The starting design was a 74-residue minibinder that laid two helices against the N-terminal domain of a bacterial type I restriction enzyme R protein.

Target sequence: MRKLNLPAYDFRHRTEGEMTLVLDVYRKRFVKLTPEEEVRQRFARYLVEEKGFPASLIMTEYSLKLNKLTRRCDILVHKPAGHPALLVECKAPEVSISQASFDQVARYNLAFRVRYLIVTNGLKHYCCQLDFETEKISFLSEIPAYADLLTI

Starting binder sequence: QKSEEAKELQKQYFEYHRQYQSIMEAEEKAEKKMEEGEDEGVEEQLERIDEKADKLEENFFEFMKKYFDYMENQ

On the binder's first helix, Y13 and F14 rested against target L130 and I137, with F14 also reaching F132 and its neighbours. Binder H17 and Y20 covered target L110. On the second helix, binder F60, F61 and M64 lay along the target helix bearing D103, A106 and R107, while binder F68 met target A100, F102 and F139. Salt bridges joined binder R18, D50 and E57 to target E135, K68 and R107, respectively.

All structures and outcomes here came from computation, and none from an assay. Each variant was compared with the parent sequence, meaning the best design up to that point, and every substitution was in the binder.

## Variant 1

Incorporating K11→Y, R18→K and Y20→D was predicted to reduce affinity sharply. The model could not place this binder reliably. K11 had no lasting contact to lose, and lysine preserved the charge that R18 offered target E135. The likeliest culprit was aspartate, which put a short, charged group where a ring had covered target L110 and A111.

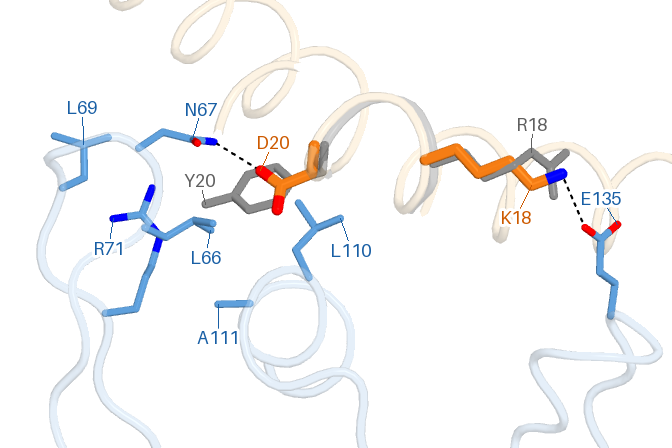
Y20→D and R18→K near target L110, A111 and E135, with old side chains in gray, new ones in orange and target residues in blue. In every panel, a dashed line is a polar contact in that particular model; the text follows the consensus of the predictions, so the two can differ.

## Variant 2

With M24→E, E31→G and K65→E, the binder underperformed the parent sequence in the prediction. K65 had grazed target D103, so glutamate there set like charges close together. E24 only brushed target A111, and position 31 stayed clear of the target, although glycine tends to weaken helices. Repulsion and helix destabilization were both plausible causes.

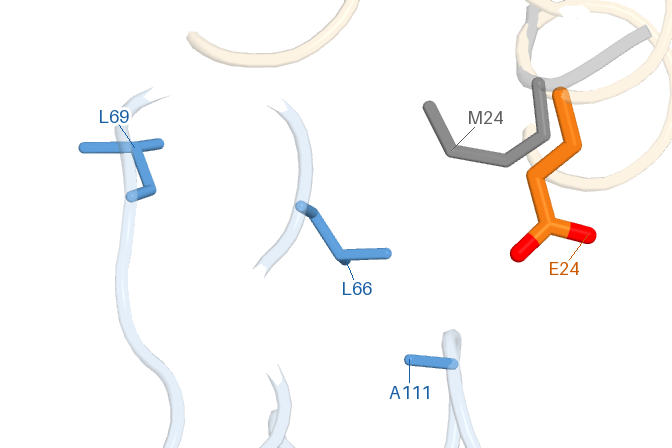
M24→E with target L66, L69 and A111.

## Variant 3

Relative to the parent sequence, H17→W, Y20→W and D50→Q were expected to bind far worse. No dependable complex emerged. H17 and Y20 had both lain against target L110, where two tryptophans may have been too bulky. Glutamine also removed the charge that paired with target K68.

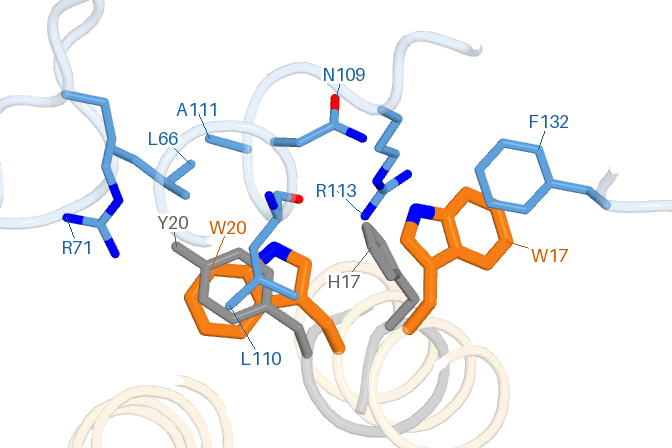
H17→W and Y20→W with target N109, L110, A111 and F132.

## Variant 4

In silico, affinity declined steeply with Y13→K, H17→E and F68→H. The binding mode became uncertain. Charges replaced the rings that had covered target L130, I137, L110 and F132, and probably suited those nonpolar surfaces poorly. Histidine's separate effect beside target F102 and F139 could not be judged.

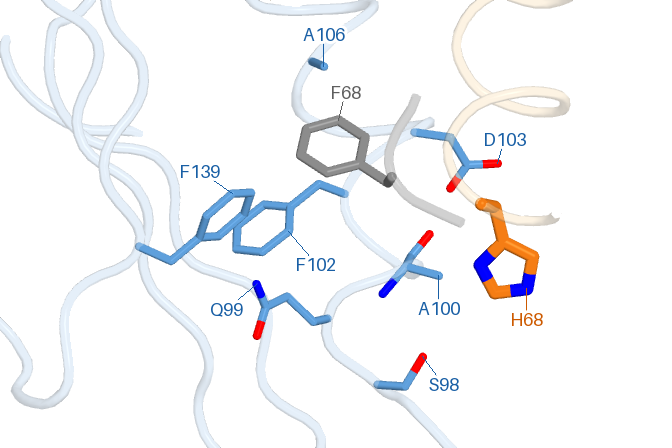
F68→H, laid onto the parent's pose, with target A100, F102 and F139.

## Variant 5

Introducing Y13→K, F14→L and Y67→A was predicted to weaken binding greatly. All three original rings had touched target I137, and F14 had spanned the stretch from there to target L130. Removing them together likely dismantled a hydrophobic cluster, and the model found no convincing placement.

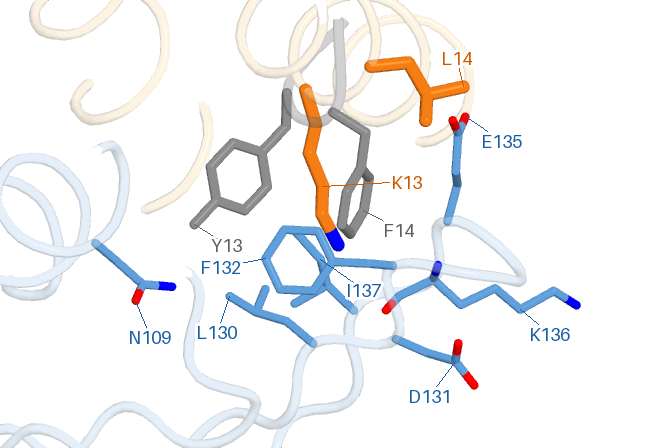
F14→L and Y13→K, laid onto the parent's pose, with target L130, F132 and I137.

## Variant 6

The binder carrying E31→T and E57→Y fell short of the parent sequence in modelled affinity. Position 31 again made no stable contact. Y57 lay against target L66, R107 and L110 but gave up the salt bridge to R107, and binder Q21 lost touch with target R113. The added packing apparently did not repay the lost charge pair.

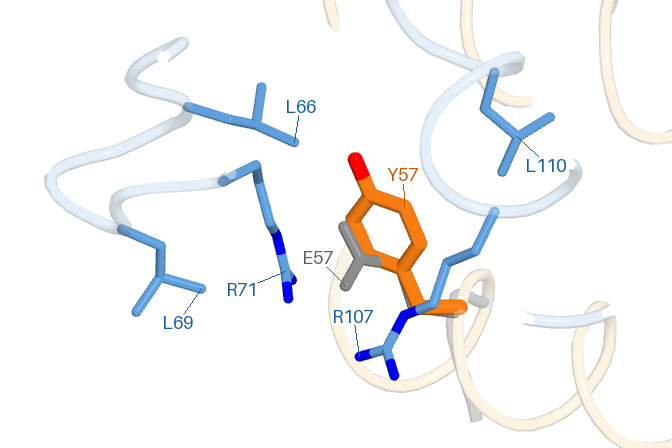
E57→Y with target L66, R107 and L110.

## Variant 7

Compared with the parent sequence, F14→W and F60→Q gave far weaker predicted binding. The complex could not be modelled with confidence. Tryptophan may have crowded the site around target F132 and I137, while glutamine withdrew the ring covering target A106, R107 and L110. Either could have been enough.

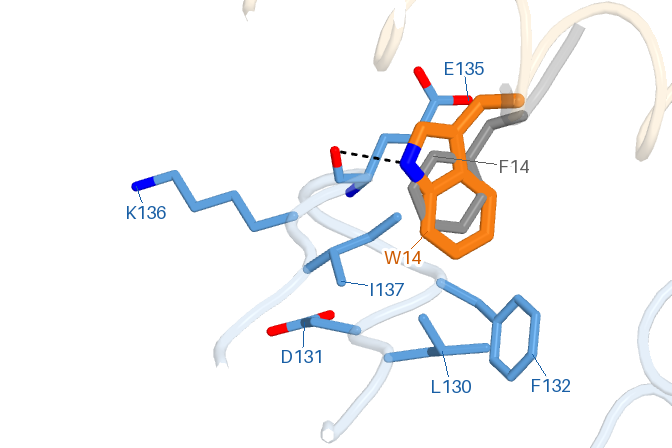
F14→W with target L130, F132, K136 and I137.

## Variant 8

Computed affinity dropped sharply with Q10→R, F61→L and F68→Y. No reliable pose was available to explain why. Arginine brought positive charge to a position beside target K136, tyrosine added a hydroxyl where F68 had met target F102 and F139, and leucine shrank the side chain facing target D103.

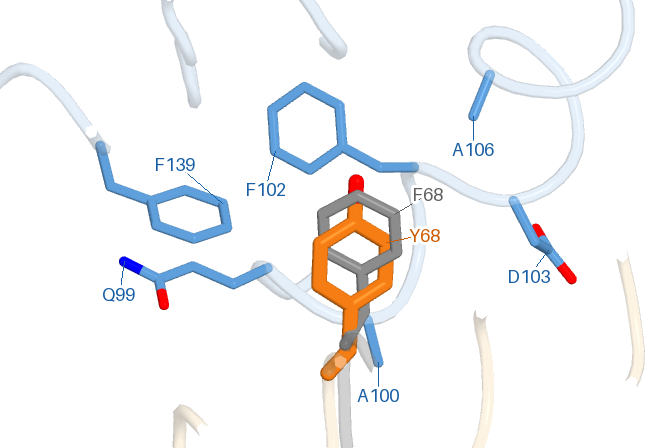
F68→Y with target A100, F102 and F139.

## Variant 9

Incorporating Q10→E and E72→M left predicted affinity about the same. E10 kept the hydrogen bond to the target I137 backbone and the contact with K136, and binder K2 gained its own bond to that backbone. M72 traded hydrogen bonds to target S98 and A100 for packing against F139. Gains and losses may have cancelled, and neither substitution was kept.

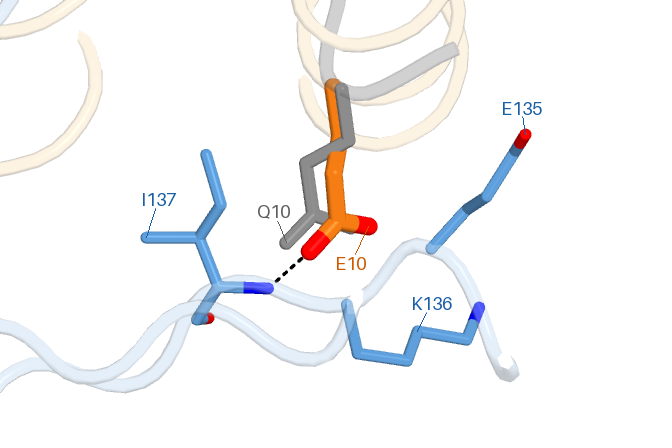
Q10→E with target E135, K136 and I137.

## Variant 10

With M24→L, M34→R and D54→E, the binder outperformed the parent sequence in the prediction. None of these positions had previously held a stable contact. Now L24 met target L66, E54 reached target L69 and R34 grazed target N67. Binder E27 also settled against L66, and both it and binder D50 formed hydrogen bonds with N67. The gain probably came from engaging this additional stretch of the target, though no single substitution could be credited. All three were carried forward.

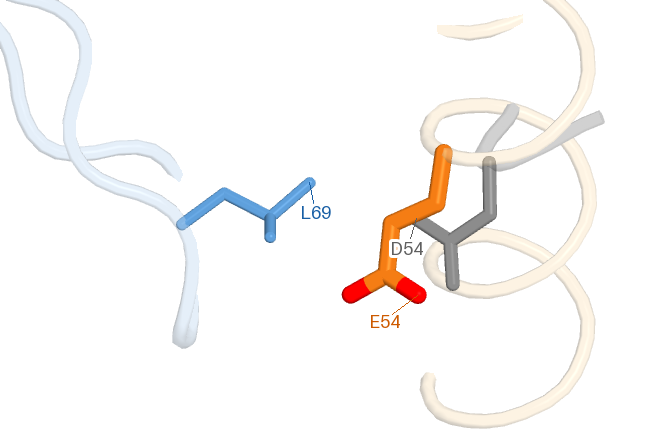
D54→E with target L69.

## Variant 11

Relative to the new parent sequence, E57→M and E72→S were expected to bind worse. E57 had by then paired with both target R71 and R107. Methionine, like tyrosine earlier, offered packing in place of charge, and binder L24 and E27 lost their hold on target L66 and N67. S72 also dropped the hydrogen bonds to target S98 and A100. This second setback at position 57 suggested that the arginines favored an acidic partner.

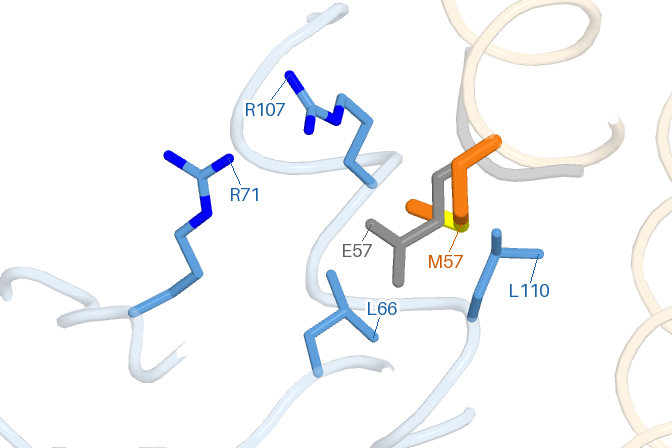
E57→M with target L66, R71, R107 and L110.

## Variant 12

In silico, affinity improved with Q10→E and F68→E. E68 gave up contact with target F139 but accepted hydrogen bonds from the backbone of target F102 and D103. A carboxylate suits the exposed amides at the start of a helix, which may have outweighed repulsion from D103's side chain. E10 again coincided with binder K2 bonding to the target I137 backbone. Q10→E had brought no net gain in variant 9, hinting that E68 mattered, though without isolating it. Both entered the parent sequence.

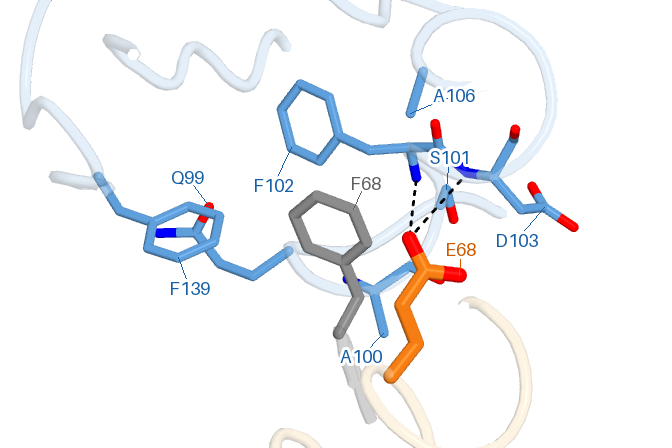
F68→E with target A100, S101, F102, D103 and F139.

## Variant 13

Introducing Y13→E and Y16→W was predicted to cut affinity severely. The binder had no well-defined position. Y16 had only skimmed target L110, whereas Y13 had covered target L130 and I137. As with lysine earlier, a charge at position 13 probably suited that hydrophobic patch poorly, although tryptophan's bulk may have contributed.

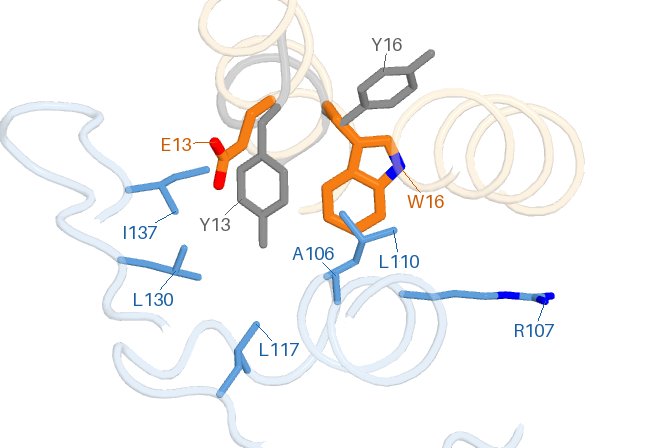
Y13→E and Y16→W, laid onto the parent's pose, with target L110, L130 and I137.

## Variant 14

The binder with E10→W, F14→M and F61→Y trailed the parent sequence in modelled affinity. M14 retained only target F132, while W10 spread over much of F14's former surface, perhaps compensating in part. The hydrogen bonds from binder positions 2 and 10 to target I137 disappeared, as did the salt bridge from binder R18 to target E135. Y61 still touched target D103, so the loss seemed to lie mainly along the first helix.

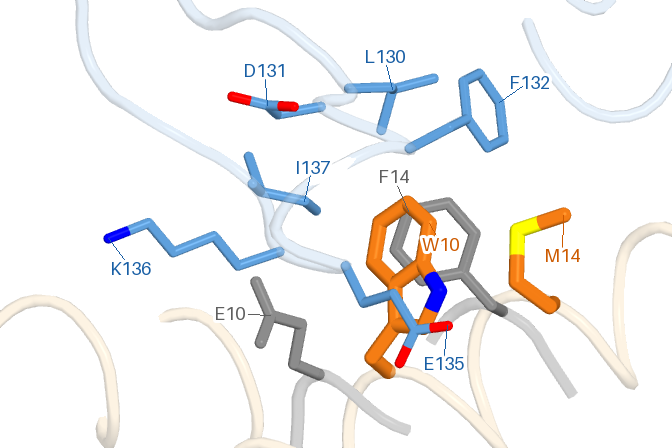
E10→W and F14→M with target L130, F132, E135, K136 and I137.

## Variant 15

Against the parent sequence, F14→Q and E68→D gave much weaker predicted binding. No trustworthy pose resulted. Glutamine put a polar group on the surface around target L130, F132 and I137, and aspartate may have been too short to reach the backbone of target F102 and D103. The loss of F14 confounded any reading of side-chain length at position 68.

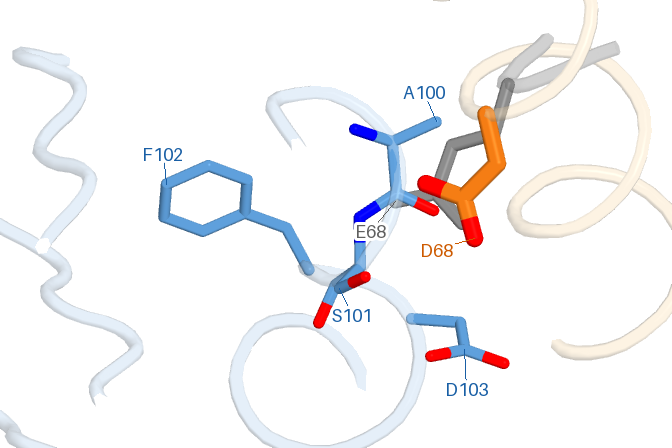
E68→D, laid onto the parent's pose, with target A100, S101, F102 and D103.

## Variant 16

Computed affinity declined with E10→H, L24→E and E27→K. H10 kept the backbone bond to target I137 but lost contact with K136, and binder K2's bond vanished. E24 and K27 no longer touched target L66, and the hydrogen bonds from binder positions 27 and 50 to target N67 were gone. Much of the surface gained in variant 10 was thus released, which likely contributed.

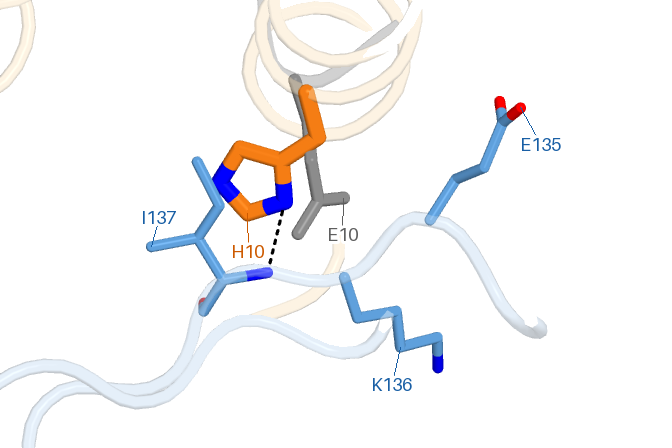
E10→H with target E135, K136 and I137.

## Variant 17

Incorporating F14→L, E57→A and E72→A was predicted to reduce affinity greatly. The model could not settle on a complex. E72 had touched only target A100, so the more probable causes were the smaller side chain at position 14 and the removal of E57's salt bridges to target R71 and R107.

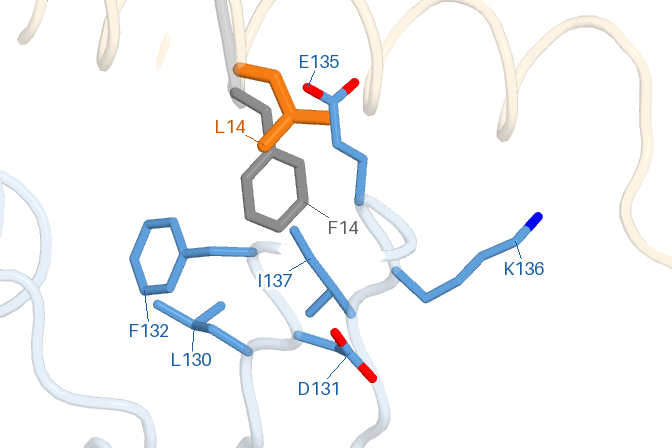
F14→L, laid onto the parent's pose, with target L130, F132 and I137.

## Variant 18

With E31→M and F61→L, the binder surpassed the parent sequence in the prediction. L61 kept the contact with target D103 and added R107, perhaps fitting that helix better than the ring had. M31 made no lasting contact where glutamate had grazed target N67, so the contacts explained the gain only in part. Both were carried forward. In hindsight, F61→L was unlikely to have caused variant 8's collapse alone.

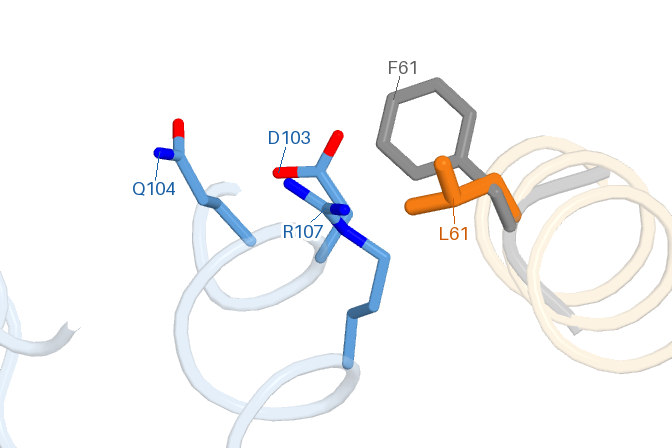
F61→L with target D103, Q104 and R107.

## Variant 19

Relative to the parent sequence, R18→K and E68→L were expected to bind about equally well. K18 preserved the salt bridge to target E135. L68 gave up the backbone hydrogen bonds but packed against target F102 and F139 and removed the like charge beside D103. Position 68 apparently accommodated either kind of interaction. The parent sequence was retained.

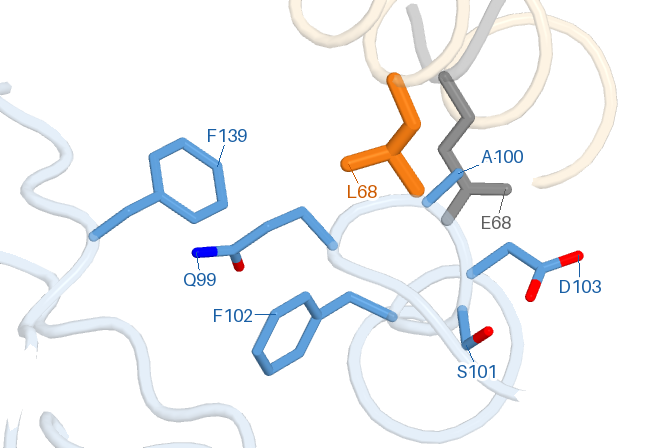
E68→L with target A100, F102, D103 and F139.

## The resulting design and the target's preferences

The best design was variant 18, which differed from the start by Q10→E, M24→L, E31→M, M34→R, D54→E, F61→L and F68→E. Its interface was modelled with confidence, and its predicted binding was far better than the starting design's.

Final binder sequence: QKSEEAKELEKQYFEYHRQYQSILEAEEKAMKKREEGEDEGVEEQLERIDEKAEKLEENFLEFMKKYEDYMENQ

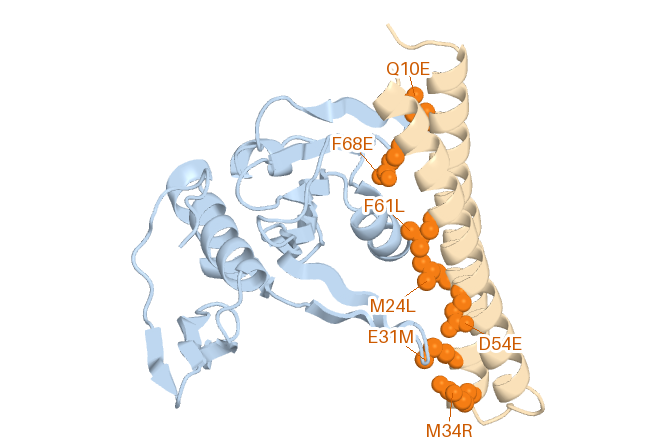
The whole final complex, with the target in pale blue, the binder in pale orange and side chains that differ from the start as orange spheres.

Because substitutions were always made in groups, the preferences of single positions remained inferences. The predictions favored an aromatic core, with binder Y13 and F14 over target L130, F132 and I137, and binder H17, Y20 and F60 around target L110. Every variant that altered one of these fared worse, whether through added charge, polarity or bulk, or through loss of the ring.

Around that core, the predictions favored glutamate at binder position 57 for target R71 and R107, and a basic residue at 18 for target E135. Glutamate at 10 suited target K136 and the I137 backbone. Binder L24, E27 and D50 extended the interface to target L66, N67 and L69, and leucine at 61 fitted beside target D103 and R107. Position 68 could take glutamate for the backbone of target F102 and D103, or leucine for nonpolar packing.

Besides disturbing the core, the changes the predictions disfavored were trading E57's charge for hydrophobic bulk and placing an acid at binder position 24 or 65.